Designing a minibinder for a DUF3013 family protein from Aerococcaceae

Target sequence: MISKEGDEMKRQELLVHLKRMLETTYFHYEWQLYWEEAWPYIELKFQLVLLNQQIKPITVLFYDVERVKIVEGDYLYAAAVDYNKGIEIGEVNAIIHYLRQLLAGARVQFLESSSTDFSLSWNEQTFQQIRQGMKSSHRYNEQRLLFPKVE

Starting binder: SERFVFIRVTLRAEDGRSRTIHYFSRRPDPDEDEDEAVRAAARPAIARLLERLARADDGAFPPPTSWTVEVLD

In silico complex, binder last:
Amino acid sequence: MISKEGDEMKRQELLVHLKRMLETTYFHYEWQLYWEEAWPYIELKFQLVLLNQQIKPITVLFYDVERVKIVEGDYLYAAAVDYNKGIEIGEVNAIIHYLRQLLAGARVQFLESSSTDFSLSWNEQTFQQIRQGMKSSHRYNEQRLLFPKVE
Amino acid sequence: SERFVFIRVTLRAEDGRSRTIHYFSRRPDPDEDEDEAVRAAARPAIARLLERLARADDGAFPPPTSWTVEVLD
Repeated sequence: MISKEGDEMKRQELLVHLKRMLETTYFHYEWQLYWEEAWPYIELKFQLVLLNQQIKPITVLFYDVERVKIVEGDYLYAAAVDYNKGIEIGEVNAIIHYLRQLLAGARVQFLESSSTDFSLSWNEQTFQQIRQGMKSSHRYNEQRLLFPKVE
Repeated sequence: SERFVFIRVTLRAEDGRSRTIHYFSRRPDPDEDEDEAVRAAARPAIARLLERLARADDGAFPPPTSWTVEVLD
């Protein structure tokens, strides 16, 4: 169904797209999605509860690579975004897809580790395989998403 | 969105400077006090913003003296 009324093709905004993906993708854990315009960045946080224990939140960041300095150890993954050009829809979708897989396996990893040593890590090779698979199957949208407009 | 509200929190300092953070929060249940639920959900966002301001090297944002929460829909 094409848009009804006032559904004009708006600027493709990263925050709106992430919200839509999070609402339509099943995650085992509650999420929160933050946008801070001063830096700017968008932060996606998951609150993990494993075997009835709350674990340190898992964080994924989307940040303006030119204006924000990050400590990479603070995040499961930090996606560098060019403020003016944005980030490809396919890239964001691949991040969310891999994140779902990674979080779905968190319980098993927790059971197999010492609870004091538990951590999730982003496997870049696995992520790249997911992204490449989307490209080879023609499911990778190269249109770009921008941070929300700052007024 | 029917399931989520878009919220803006603004921290204000005495010198007139402000900082904002936006987030989506699950819409409060019908039996909840909306104002109380929105403010409670804002506390993690405020804490995050304060943590970032404490680490920022951008000219020392003064300690904030107030904050407001707006539901943007």

All structures and binding outcomes here are computed predictions, not measurements.

1. Q: What happens when the binder takes Ser1 to Tyr, Phe4 to Trp, Arg52 to Glu and Asp58 to Phe? A: The mutant scores below the starting design, which remains the current lead. The substitutions fall in loops, the first strand and the helix, but neither design docks convincingly, so contacts cannot explain the difference.

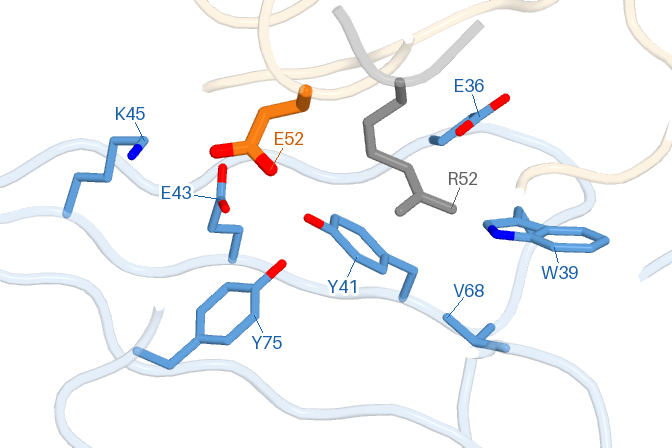
Arg52 to Glu near target Glu36, Trp39, Tyr41 and Glu43, with the old side chain gray, the new one orange and target residues blue. Dashes in these pictures mark polar contacts in a single prediction; the text counts only contacts that most of the models share.

2. Q: How does His22 to Thr, in the binder's second strand, fare? A: It ranks far higher and becomes the current lead. A well-defined complex appears, with Thr22 lying against target Trp35 and hydrogen bonding to it, backbone to backbone. Threonine favors strand geometry, which may help the two proteins pair their strands.

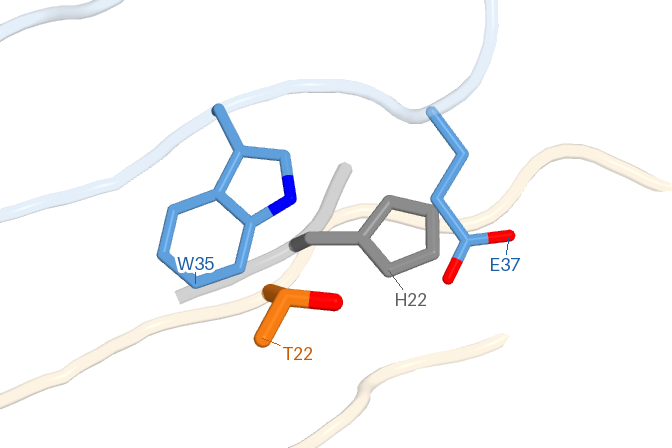
His22 to Thr beside target Trp35 and Glu37.

3. Q: What follows from Phe6 to Lys, Arg8 to Leu and Arg48 to Gln? A: This mutant scores far below the current lead and is dropped. No reliable binding mode remains. Binder Phe6 had rested on target Lys19 and Trp35, while Arg8 only grazed target Glu37. Arg48, on the binder's helix, had a salt bridge to target Glu43 and hydrogen bonds to Tyr41 and Tyr75. No single substitution can be blamed.

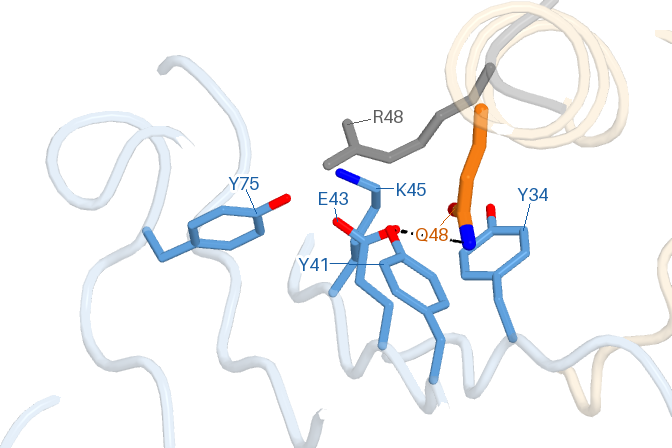
Arg48 to Gln among target Tyr41, Glu43 and Tyr75.

4. Q: Where do Phe24 to Leu, Arg48 to Asn and Arg52 to Ala leave the binder? A: It ranks lower, and the current lead stays. In a shifted pose, Leu24 on the second strand keeps the backbone bond to target Leu33 but loses Glu23 and Trp35. Binder Asn48 bonds to target Tyr34 and Ala52 touches Tyr41, while the arginines' salt bridges to target Glu43 and Glu36 vanish.

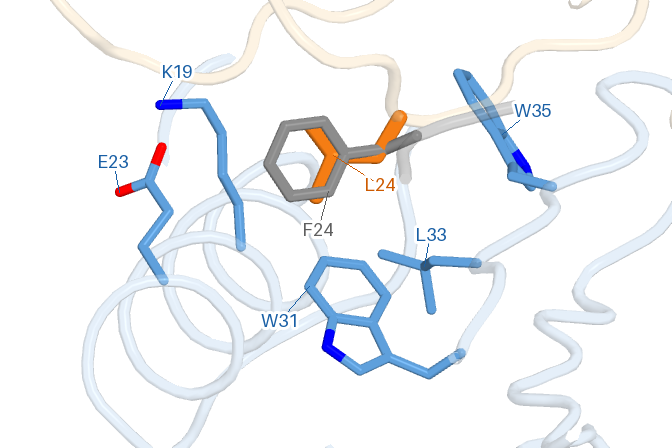
Phe24 to Leu near target Lys19, Trp31 and Leu33.

5. Q: What does Arg52 to Tyr do alone? A: It ranks far lower and is discarded. Binder Arg52 had leaned on target Trp39 and formed a salt bridge with Glu36; with tyrosine, the model finds no dependable pose. A bulky, rigid ring may fit this partly acidic site poorly.

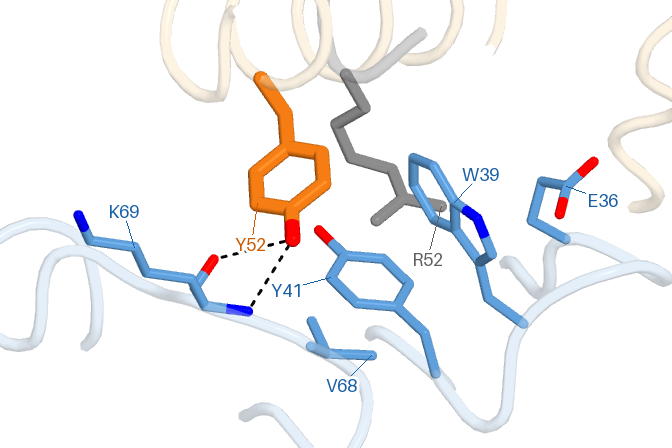
Arg52 to Tyr near target Glu36, Trp39 and Tyr41.

6. Q: How do Phe6 to Met and Phe24 to Ile compare with the current lead? A: Together they score far above it, and both are kept. Binder Met6 retains the contacts with target Lys19 and Trp35. Ile24 gives up target Glu23 but keeps Lys19, Trp31, Trp35 and the backbone bond to Leu33. Such similar contacts do not explain the gain, and the credit cannot be divided.

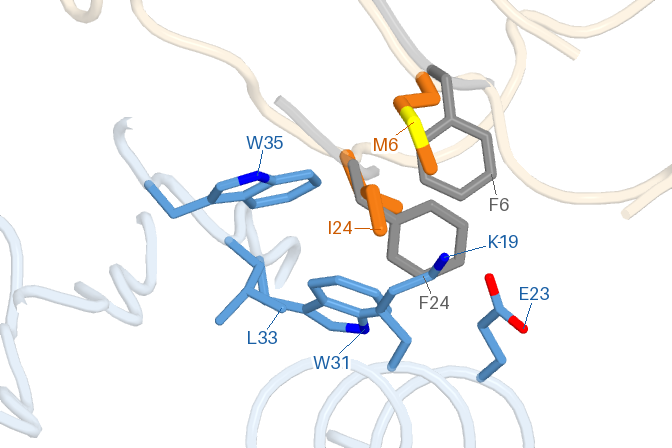
Phe24 to Ile and Phe6 to Met against target Lys19, Trp31 and Trp35.

7. Q: What comes of Thr20 to Ser, Glu32 to Leu and Arg48 to His? A: The mutant ranks higher and takes over as the current lead. Binder His48 gives up the salt bridge to target Glu43, keeps a hydrogen bond to Tyr41 and settles against Tyr34, a plausible partner for its ring. Binder Ser20, like the threonine, only brushes the target, and loop position 32 has no lasting contact either way. Elsewhere, binder Ile24 trades target Trp35 for Leu15.

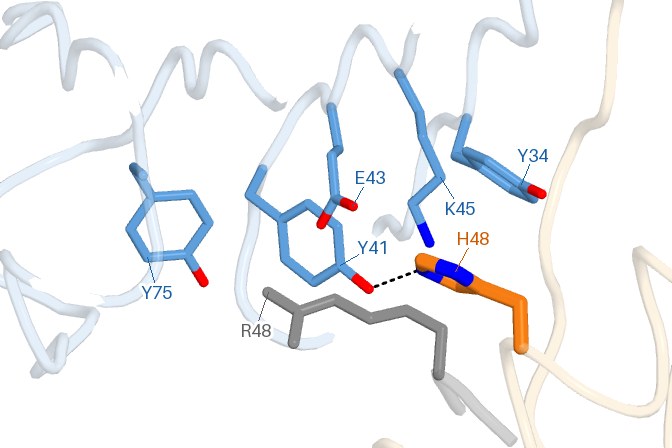
Arg48 to His among target Tyr34, Tyr41 and Glu43.

8. Q: What is the effect of Phe4 to Ile with Ile24 to Val? A: The mutant ranks about level with the current lead, which is retained. Ile4, in the binder's first strand, covers target Glu23 and Trp31 as phenylalanine did. The shorter Val24 loses only target Leu15. Both sites seem to tolerate a smaller hydrophobic residue.

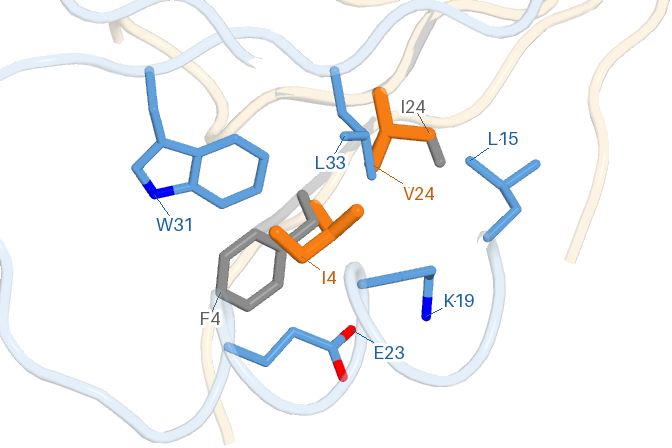
Ile24 to Val and Phe4 to Ile near target Leu15, Glu23 and Trp31.

9. Q: And Phe4 to Asn with Ile24 to Leu? A: This pair scores below the current lead and is set aside. Binder Asn4 hydrogen bonds to target Glu23 but leaves Trp31, while Leu24 exchanges target Leu15 for Trp35. A polar bond may be a poor replacement for hydrophobic cover, though the leucine could also contribute.

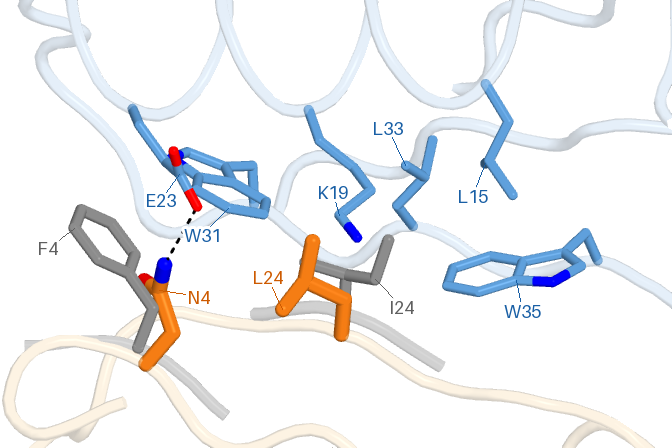
Ile24 to Leu and Phe4 to Asn near target Glu23, Trp31 and Trp35.

10. Q: How does Phe4 to Glu with Ile24 to Leu perform? A: It ranks lower, leaving the current lead in place. Binder Glu4 loses target Trp31 and brings a negative charge close to Glu23. Leu24 behaves as in the previous mutant, and both lose the salt bridge from binder Arg26 to target Glu30. Since they share the leucine, position 4 is not isolated as the cause.

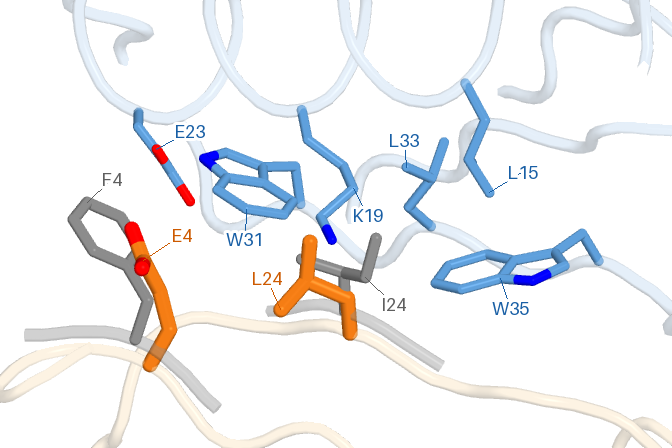
Ile24 to Leu and Phe4 to Glu near target Glu23, Trp31 and Trp35.

11. Q: What about Thr22 to Leu with Ile24 to Phe? A: The mutant scores about the same as the current lead and is not adopted. Both backbone bonds survive. Binder Leu22 holds target Trp35 and adds Leu15, while Phe24 leaves Leu15 and reaches Glu23. The leucine may take over packing that the isoleucine supplied.

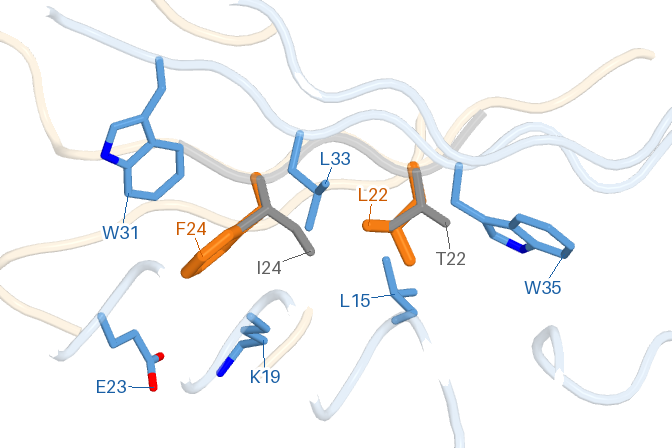
Ile24 to Phe and Thr22 to Leu near target Leu15, Glu23 and Trp35.

12. Q: How do Ser20 to Asp, Ser25 to Thr, Pro28 to Lys and Pro44 to Glu turn out? A: They score above the current lead, and all four carry forward. Binder Thr25 trades contact with target Gln32 for a hydrogen bond to the Trp31 backbone, perhaps securing the strand pairing. Asp20 now presses against target Glu37 despite their like charges. Loop Lys28 and helix Glu44, like the prolines before them, have little contact. Binder Tyr23 also gains a hydrogen bond to target Gln32, and Leu53 reaches target Trp39.

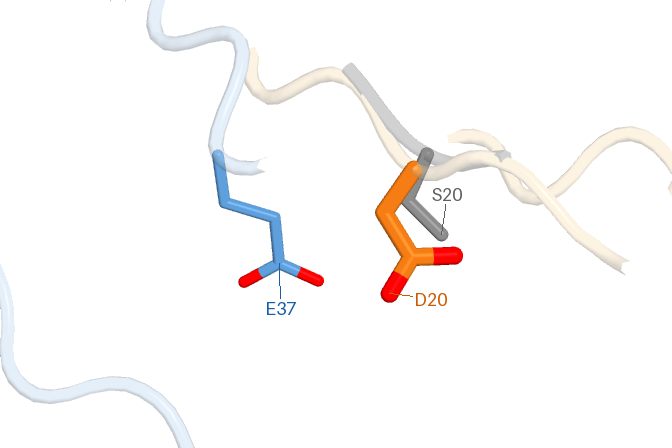
Ser20 to Asp beside target Glu37.

13. Q: What results from Asp20 to Tyr, Thr22 to Phe, His48 to Ile and Arg52 to Asn? A: The mutant ranks far lower and is rejected. It docks differently: binder Tyr20 moves to target Glu36, and Phe22 lies on Tyr34, without the backbone bond to Trp35. Binder Ile48 only skims target Gln32, and Asn52 bonds to Tyr34, away from the acidic Glu36 and Glu43. Disrupted strand pairing is a plausible cause.

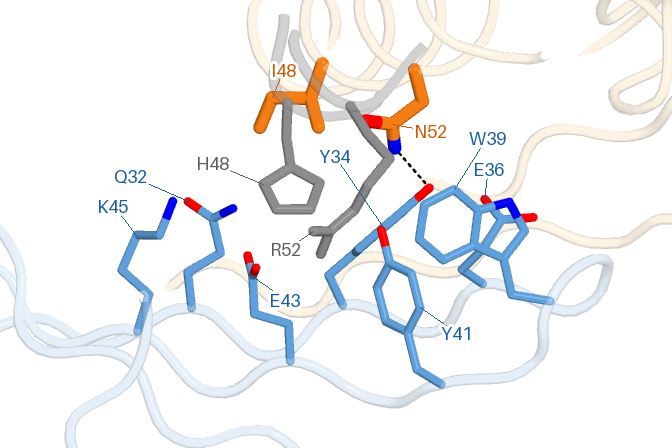
Arg52 to Asn and His48 to Ile near target Gln32, Tyr34 and Glu36.

14. Q: Where does the combination of Asp20 to Ser, Thr22 to Arg and His48 to Arg land? A: Far below the current lead, so it is dropped. Binder Ser20 adds a backbone bond to target Glu37, and Arg22 forms a salt bridge with that residue while keeping Trp35. Arg48 pairs with target Glu43 but sits near positive Lys45, and binder Arg52 loses Glu43 and Trp39. The new bonds may not offset the disturbance at the helix.

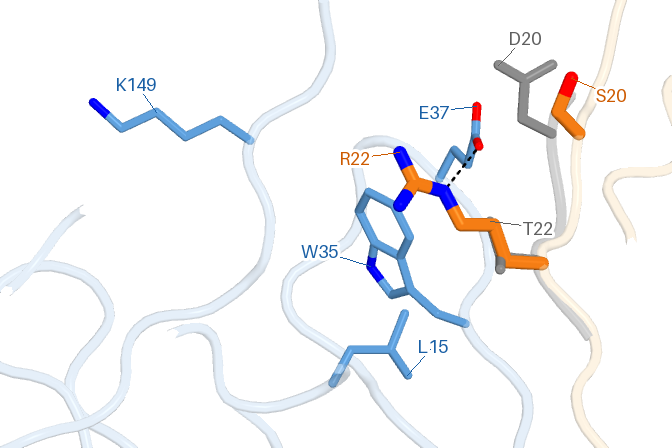
Thr22 to Arg and Asp20 to Ser near target Trp35 and Glu37.

15. Q: What does His48 to Arg do by itself? A: It scores below the current lead, so histidine stays. Both residues lie on target Tyr34, but arginine exchanges a hydrogen bond to Glu36 for a salt bridge to Glu43, close to Lys45. Repulsion from that lysine may be the cost, along with binder Leu53 leaving target Trp39. The drop is smaller than the previous mutant's, suggesting its other substitutions added to the loss.

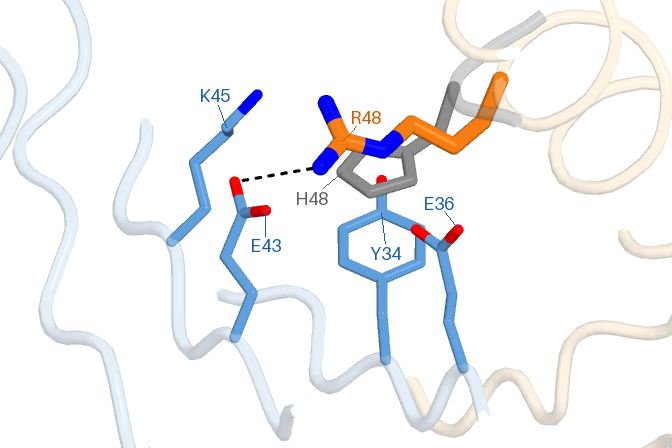
His48 to Arg among target Tyr34, Glu36, Glu43 and Lys45.

16. Q: What does Arg52 to Asn do by itself? A: It ranks about even with the current lead, which keeps its arginine. Binder Arg52 has salt bridges to target Glu36 and Glu43, rests on Trp39 and Tyr41, and bonds to Tyr75. Asn52 instead hydrogen bonds to Glu36, Tyr41 and Glu43. A neutral hydrogen-bonding side chain apparently suffices, so this substitution alone does not explain the fall of mutant 13.

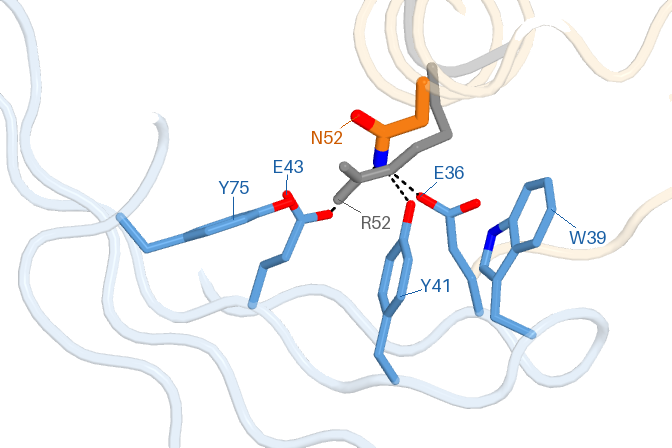
Arg52 to Asn among target Glu36, Tyr41 and Glu43.

The best design overall is mutant 12, which ranks far higher than the start: SERFVMIRVTLRAEDGRSRDITYITRRKDPDLDEDEAVRAAAREAIAHLLERLARADDGAFPPPTSWTVEVLD

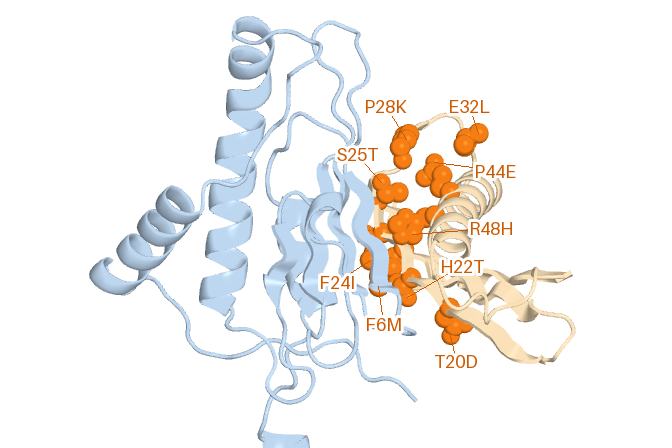
The final complex, with the target pale blue, the binder pale orange and side chains that differ from the start as orange spheres.

The predictions favor a binder strand that pairs with the target's, with positions 22, 24 and 25 hydrogen bonding to the backbones of target Trp35, Leu33 and Trp31. Threonine suits binder position 22 far better than histidine, and mutants with phenylalanine or arginine there fare badly. Binder positions 4, 6 and 24 appear to want hydrophobic side chains against target Leu15, Lys19, Glu23 and Trp31. Phe4, Met6 and Ile24 serve, whereas a polar residue at 4 combined with Leu24 ranks lower. Binder Ile21 and Tyr23 cover target Tyr34.

On the binder's helix, the models favor histidine over arginine at 48, against target Tyr34, with Leu49 and Leu53 resting on target Trp39. Position 52 takes a hydrogen-bond donor for target Glu36 and Glu43, either arginine or asparagine, while tyrosine is best avoided. Extra salt bridges alone do not promise stronger predicted binding, especially when they bring a positive charge near target Lys45.